How does a small protein hold a surface where greasy side chains lie among polar groups and exposed backbone? It must cover the first without leaving the others short of hydrogen-bond partners. That is the problem posed by this target, a nuclear transport factor 2 family protein from Betaproteobacteria, or possibly one domain of it.

The target sequence is: MSTIEAAVDDLLNNRQLTAAEALDRHFGPTFRQRTNGSWDDRAAVLARAIQLRDVVEHATITVLDELAVGDRYAERHLIDLRHRDGTRTVQEVYLFAERDADGRFTRIEETAVVWRD

The starting design, an 84-residue minibinder, is: MKKKEKYLVVYPFEKGKGKSVSYYRATEKGAKKLLAEIKSDPKLELIDATIYDDPNEAWVIATNLWYANPGAKLIVKNDDSDED

Folding the sequences together gives this model.
């Protein structure tokens, strides 16, 4: 069963995989994602992952809350990005997701906001 | 005393060239210079250009613009032009 943390780790940190291989590991063939109100199909998600790999050196997820009921999953997390130029940014992310019978994501809807402690 | 770093988010549209969202880490002087150059460029239609103190805020804004514009490139740059 894929987790958001494992998916992000393979998509952004695991340089032994291509972005396409990482996507195939964690995301079903019909996967689509809504981020801050805008939908991406699976091909667009792949394209974004490729671009993020070029600018992000390392991503670290800290799960703050999570709930699961059947195939539906919800998570609040911090994502700490170390950029290639040495800048660090932290976002707070709220998401709802759905998994298939194989445990891969079929849908993620998320909002990222400025982390203010 | 060093000045705080600034973070410039730029979303220009250049006819025939496509769209990009740029996130710059710069000095205050460098960010102001870049903003002035972008505003004066007759080849550009400037959709957004804002200087932020907080890299977290700048990154959220830049990625929101990027997600909202299919096909746009996300570009992250470090402006080293200000040595003075």
């Amino acid at each position: 069963m894929s987790t958001i943390e494992a998916a992000v780790d393979d998509l952004l940190n695991n340089r032994q995989l291509t972005a396409a291989e990482a996507l195939d590991r964690h995301f079903g063939p019909t996967f689509r994602q809504r981020t801050n109100g805008s939908w991406d199909d699976r091909a667009a998600v792949l394209a974004r992952a490729i671009q993020l790999r070029d600018v992000v050196e390392h991503a670290t997820i800290t799960v703050l809350d999570e709930l699961a009921v059947g195939d539906r999953y919800a998570e609040r997390h911090l994502i700490d990005l170390r950029h290639r130029d040495g800048t660090r940014t932290v976002q707070e992310v709220y998401l709802f997701a759905e998994r298939d019978a194989d445990g891969r994501f079929t849908r993620i809807e998320e909002t990222a906001v400025v982390w203010r402690d | 005393m060093k000045k705080k770093e600034k973070y410039l988010v730029v979303y220009p549209f250049e006819k025939g060239k496509g769209k990009s969202v740029s996130y710059y880490r710069a000095t205050e002087k460098g960010a102001k210079k870049l903003l002035a150059e972008i505003k004066s460029d007759p080849k550009l239609e400037l959709i957004d250009a804002t200087i932020y103190d907080d890299p977290n805020e700048a990154w959220v804004i830049a990625t929101n613009l990027w997600y909202a514009n299919p096909g746009a490139k996300l570009i992250v740059k470090n402006d080293d032009s200000d040595e003075d």

All structures and changes in binding described here are predictions, not measurements. Each variant is built from the parent sequence, the best design so far, and compared with it. Residues belong to the binder unless assigned to the target.

What happens with W66N, in the binder's second helix? The variant scores far below the parent sequence. W66 rests against the target's R48, Q51 and L52, and its backbone hydrogen-bonds to that arginine. With asparagine, no reliable bound arrangement emerges. A small amide probably cannot replace the broad ring lying across this target helix.

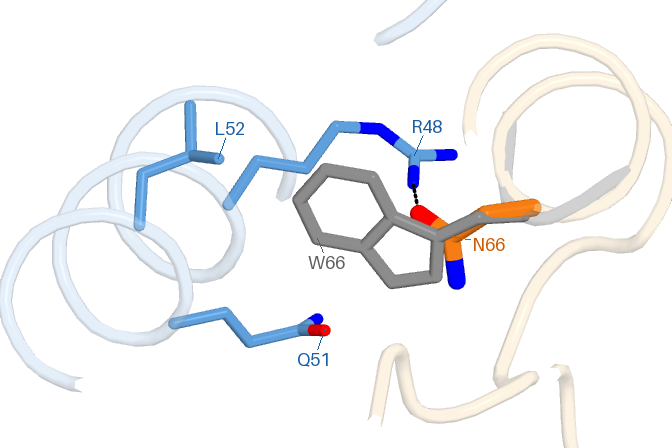
W66N beside the target's R48, Q51 and L52, with the old side chain gray, the new one orange and target residues blue. These views use one predicted model apiece and draw its polar contacts as dashes; the text goes by what most predictions agree on, which may be fewer bonds.

How does W66M fare at the same position? It too ranks far lower, and again the complex cannot be modelled with confidence. Methionine is hydrophobic but slim and flexible, so the two results suggest that tryptophan's size and flat shape matter beyond its greasiness.

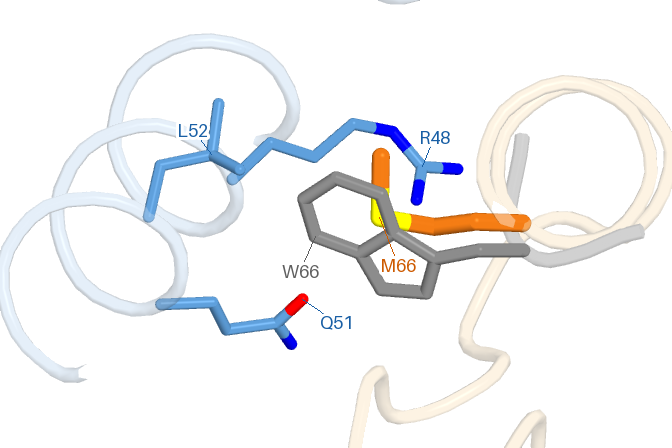
W66M beside the target's R48, Q51 and L52.

What about N78A, in the fourth strand? This variant is predicted to bind more tightly and becomes the parent sequence. Asparagine leans on the target's D85; alanine keeps that contact and adds a hydrogen bond through its backbone. Elsewhere, R25 settles against the target's T87, and T63 hydrogen-bonds to the target's Q91. The smaller side chain may let the surfaces seat more closely.

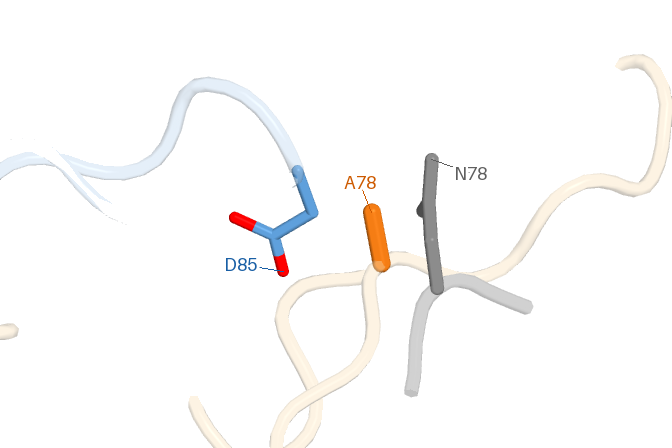
N78A beside the target's D85.

What follows from A68V in the second helix, together with A72L in a loop? The pair is strongly disfavored by the calculation. Position 68 grazes the target's S38, and as valine also its N36, while position 72 only brushes the target's Q51 either way. W66 and the backbone of Y67 gain hydrogen bonds, but D54 loses a salt bridge to the target's R116. The added bulk may nudge the binder, though neither substitution can be singled out.

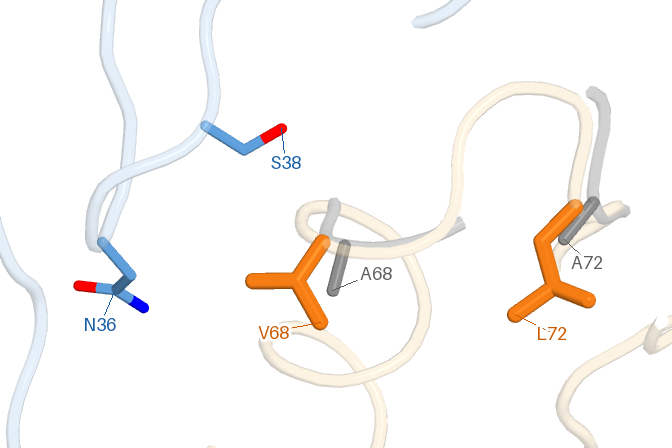
A68V and A72L, with the target's N36 and S38.

How do P55L and W59T, both in the second helix, turn out? The variant is expected to be a much weaker binder. P55 only skims the target's R88 and T89, whereas W59 spreads over its L81, H83, T89 and Q91. The variant has no dependable placement on the target. Losing the large ring is the likelier cause, but the proline changes too.

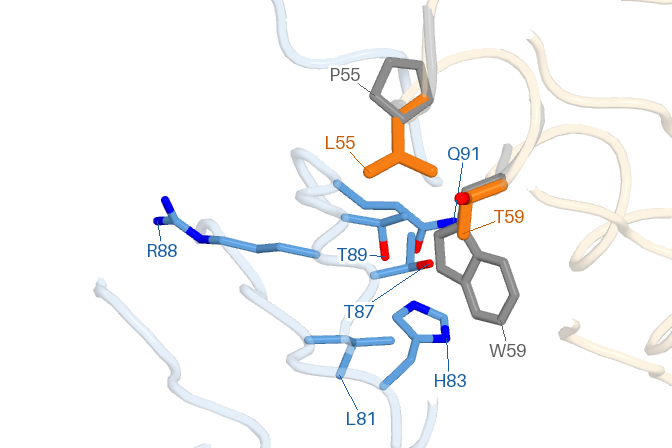
W59T and P55L laid onto the earlier design's pose, with the target's L81, H83, T87, R88, T89 and Q91.

What comes of P12L and S22T, in the first and second strands? The variant scores above the parent sequence and replaces it. Neither position touches the target consistently, before or after, so contacts do not explain the gain. Leucine restores a backbone NH and threonine generally suits strands, so one or both may steady the binder's fold.

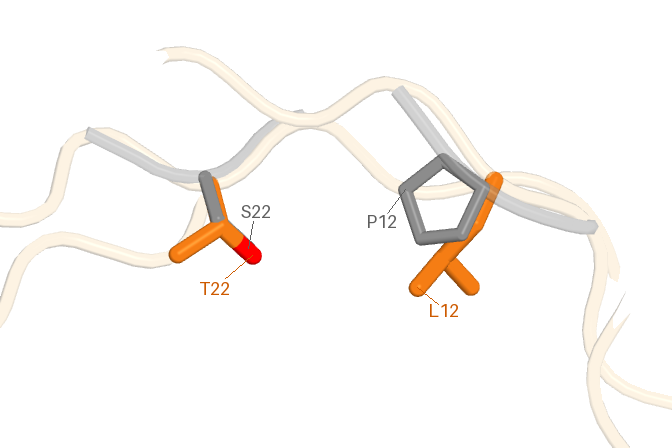
P12L and S22T, with no target residue near enough to draw.

Where does L74F, in the fourth strand, rank? Far below the parent sequence. Both residues hydrogen-bond through their backbone to the target's Q51. New contacts appear at N56 and W59, but R25, T63 and V76 lose theirs with the target's T87, Q91 and H83, respectively. The ring seems to disturb the fit well beyond its own position.

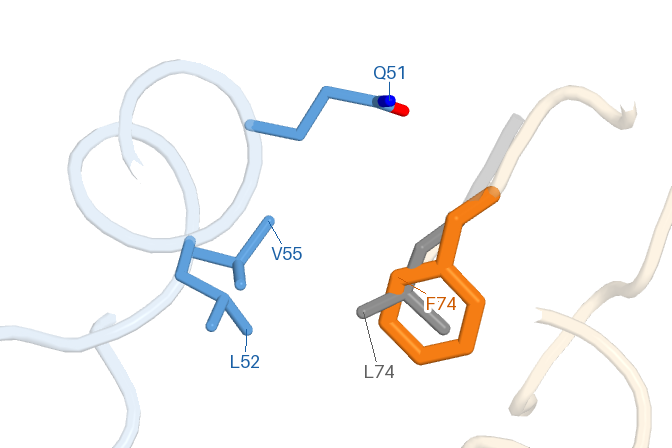
L74F beside the target's Q51, L52 and V55.

What does N56Q do in the second helix? Predicted binding becomes much weaker. N56 nestles against the target's V90 and hydrogen-bonds to the backbone of both that valine and the target's W115. Glutamine keeps only the bond to the valine and leans on the target's T89 instead, while R25, E57 and T63 lose contacts. The same amide, one carbon farther out, apparently cannot bridge both backbone sites.

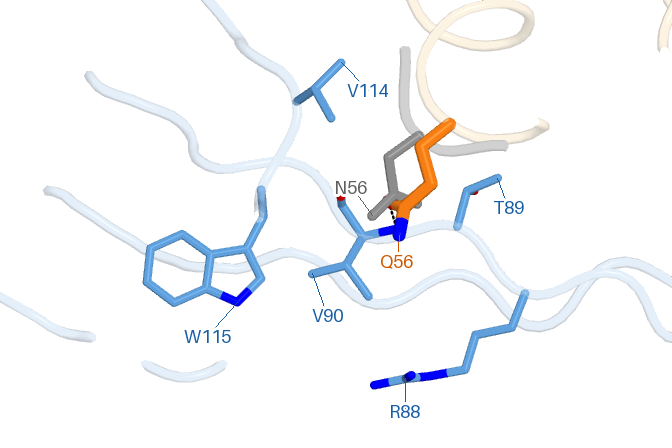
N56Q among the target's R88, T89, V90, V114 and W115.

And V60T, one turn along the helix? It ranks lower. Valine sits against the target's Q91 and V114. Threonine hydrogen-bonds to that glutamine and touches the target's V113 and V114, but N64 and V76 lose packing against the target's N36 and H83. The new bond may not repay the cost of moving a hydroxyl out of water.

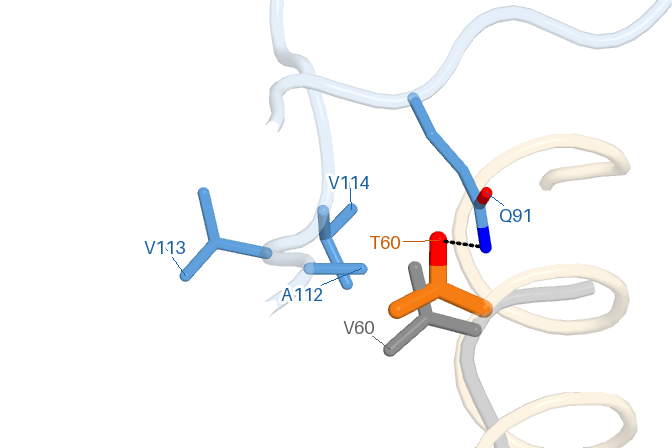
V60T beside the target's Q91, A112, V113 and V114.

What if V60W is combined with W66Q? The calculation strongly disfavors the pair. W60 gives up valine's contact with the target's Q91, covers its A112, V113 and V114, and bonds to the alanine's backbone. Q66 hydrogen-bonds to the target's Q51 but loses tryptophan's packing, and E57, N64 and Y67 also shed contacts. The earlier substitutions at 66 suggest that losing this ring could be enough, leaving the effect of V60W uncertain.

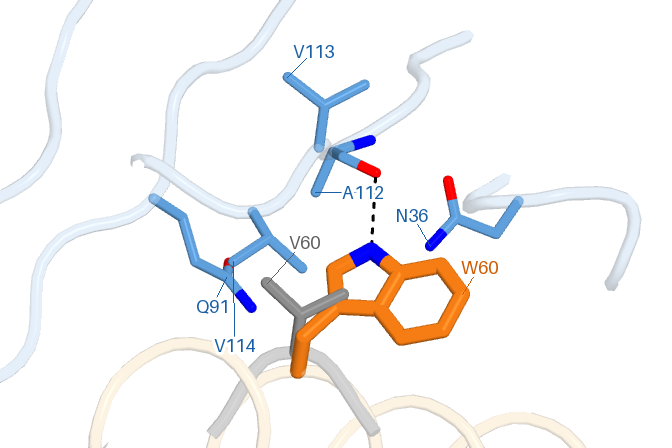
V60W beside the target's N36, Q91, A112, V113 and V114.

How does Y67Q in the second helix fare alongside K73Y in the fourth strand? This variant scores far below the parent sequence. Like tyrosine, Q67 lies against the target's T35 and R48 and keeps the backbone bond to the arginine. Position 73 stays at the fringe of the target's Q51, and V76 leaves the target's H83. These modest changes do not explain so large a drop.

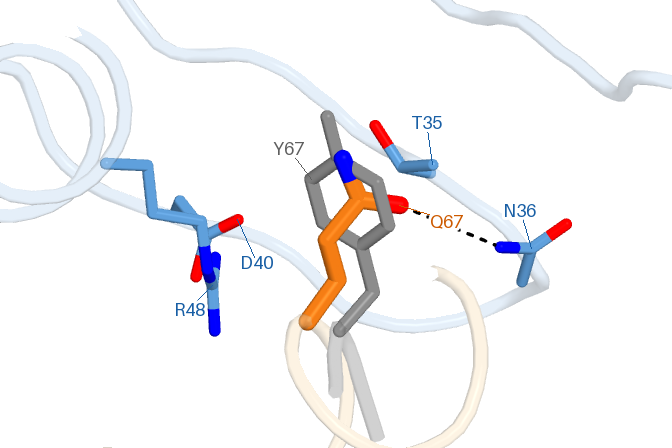
Y67Q beside the target's T35, N36, D40 and R48.

What is the effect of R25Y, in the second strand, with L74M? The variant is expected to be a weaker binder. R25 hydrogen-bonds to the target's T87 and to the backbone of its D85; tyrosine still rests on the threonine but makes neither bond. M74 preserves the backbone bond to the target's Q51. Losing arginine's hydrogen bonds is a plausible cause, though methionine may contribute.

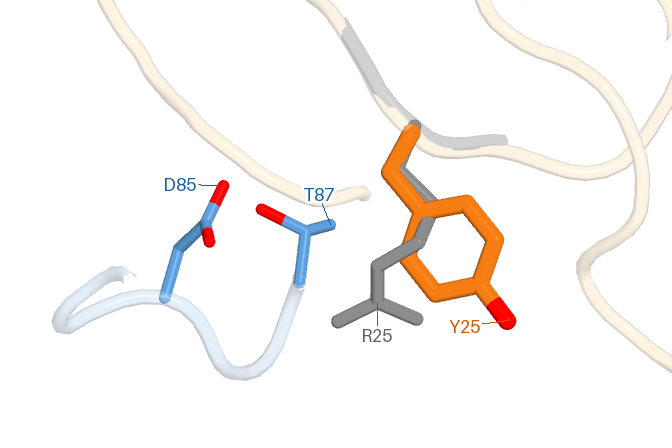
R25Y beside the target's D85 and T87.

Back in the second helix, what does N56H bring? It scores below the parent sequence. Histidine touches the target's T89 and V90 and keeps the bond to the valine's backbone, while V76 loses the target's H83. Like glutamine, it misses the backbone of the target's W115, which strengthens the case that asparagine's double bridge matters.

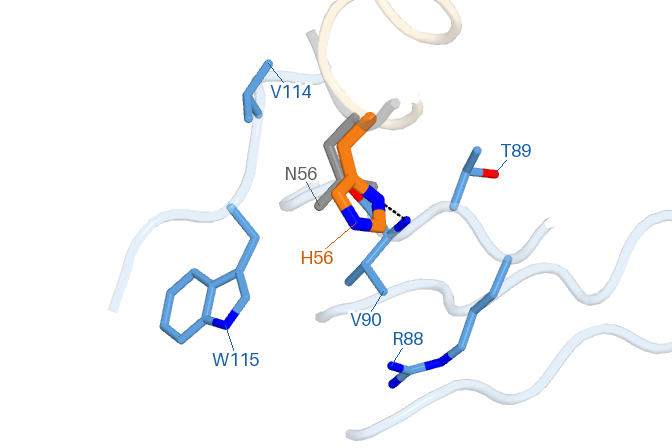
N56H among the target's R88, T89, V90, V114 and W115.

What happens when R25E accompanies N56H? The variant ranks far lower than the parent sequence, a larger drop than with N56H alone. H56 makes the same contacts as before. E25 still touches and hydrogen-bonds to the target's T87, but loses the bond to the backbone of its D85 and brings negative charge near that aspartate. Repulsion and the missing bond probably account for the extra cost.

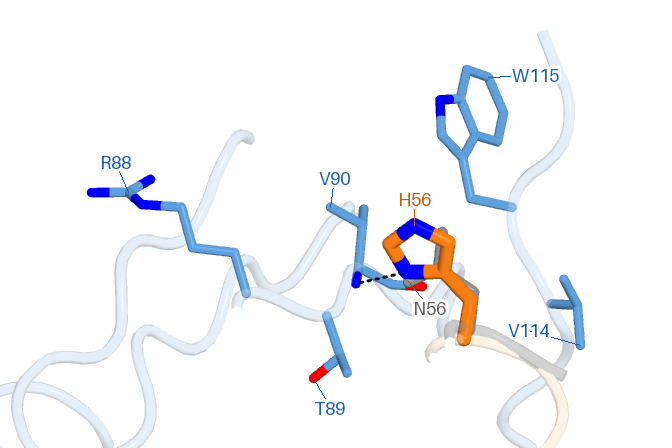
N56H, from the variant also carrying R25E, with the target's R88, T89, V90, V114 and W115.

How about W59L with K77N, in the fourth strand? The pair is predicted to bind much more weakly. K77 has only a glancing contact with the target's D85, whereas W59 covers the patch around the target's L81 and H83. No trustworthy complex is obtained. Both variants lacking W59 end this way, which points to the ring, although each carries a second substitution.

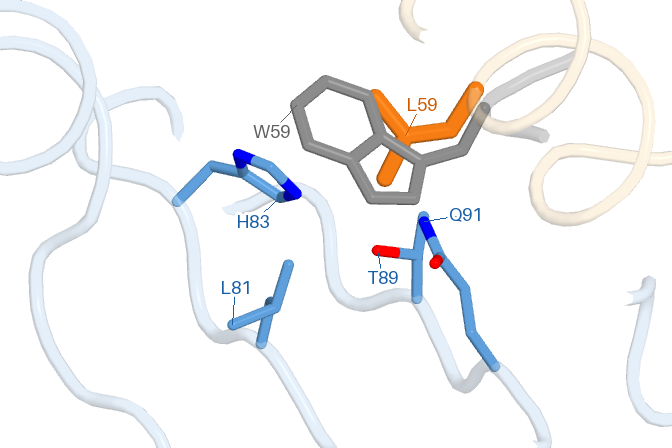
W59L beside the target's L81, H83, T89 and Q91.

What does T22P do in the second strand? It is disfavored by the calculation. Neither residue has a lasting target contact, yet R25 and V76 lose packing against the target's T87 and H83. Proline lacks a backbone NH and may distort the strand that presents R25.

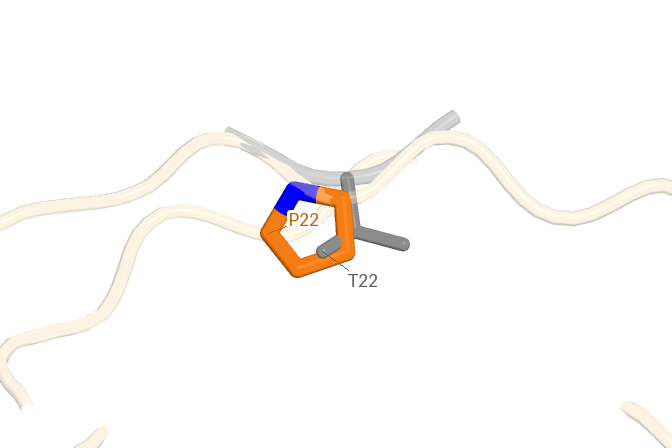
T22P, with no target residue near enough to draw.

Where do R25M and E57D, in the second strand and second helix, leave the design? Far lower in the ranking. Methionine stays against the target's T87 but loses both of arginine's hydrogen bonds. At 57, glutamate's contact with the target's V114 gives way to an aspartate salt bridge with its R116. That bridge apparently fails to offset the losses, whose separate costs are unknown.

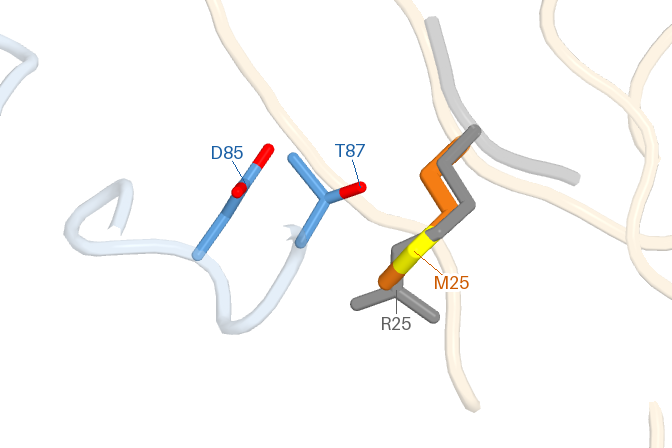
R25M beside the target's D85 and T87.

What results from the neighboring substitutions N56F and E57M? A much weaker binder is expected. Phenylalanine touches the target's T89 and V90 but cannot hydrogen-bond to the backbone there. Methionine keeps glutamate's contact with the target's V114 without the charge, and R25 loses packing against the target's T87. The result fits a need for polar bonding at 56, though E57M may share the cost.

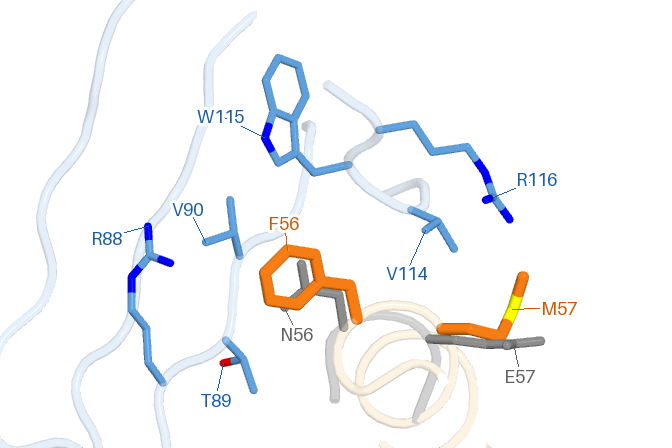
N56F and E57M among the target's R88, T89, V90, V114, W115 and R116.

How does V60P paired with Y67F compare? It scores far below the parent sequence. F67 retains tyrosine's contacts with the target's T35 and R48, while P60 keeps the target's Q91 but loses its V114. The binder shifts, R25 loses its bond to the target's T87, and N56 loses its packing on the target's V90 and its bond to the target's W115. Proline probably distorts the helix, but Y67F is not tested alone.

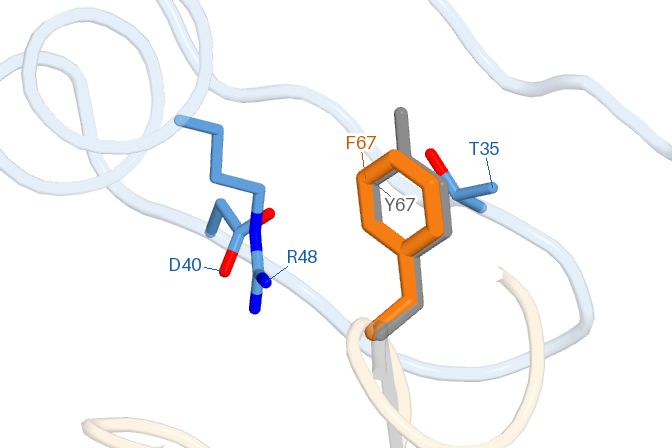
Y67F beside the target's T35, D40 and R48.

The best design overall carries P12L, S22T and N78A. It ranks far above the starting design, and its interface is modelled with confidence.

Its sequence is: MKKKEKYLVVYLFEKGKGKSVTYYRATEKGAKKLLAEIKSDPKLELIDATIYDDPNEAWVIATNLWYANPGAKLIVKADDSDED

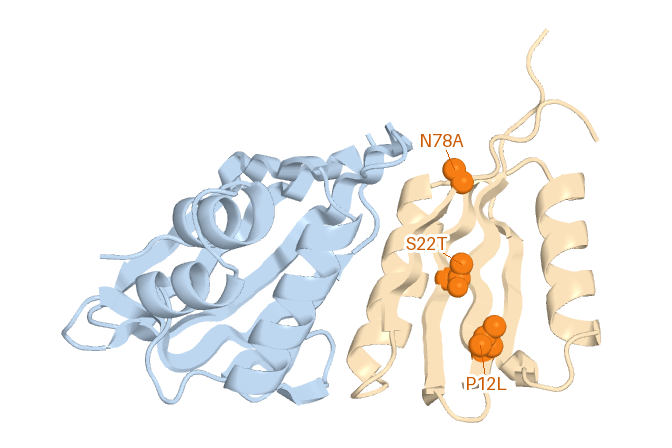
The final complex, with the target pale blue, the binder pale orange and side chains that differ from the start as orange spheres.

What, then, does this target want? The predictions favor a helix presenting large aromatic faces: W66 against the target's R48, Q51 and L52 and, on less direct evidence, W59 against its L81, H83, T89 and Q91. They favor a short amide at 56, where asparagine bridges the backbone of the target's V90 and W115, and a compact hydrophobic valine at 60. Y67, T63 and N64 extend the helix's modelled hold, though none is tested alone.

In the strands, the calculation prefers arginine at 25 and a small alanine at 78, both beside the target's D85, and leucine over phenylalanine at 74. Leucine at 12 and threonine at 22 are favored as a pair, perhaps for supporting the fold. The predictions argue against shrinking the tryptophans, enlarging residue 56, placing negative charge near the target's D85, or introducing proline at 22 and probably at 60. They also warn against trading an existing fit for a new hydrogen bond or salt bridge, since several variants gain one and still rank lower.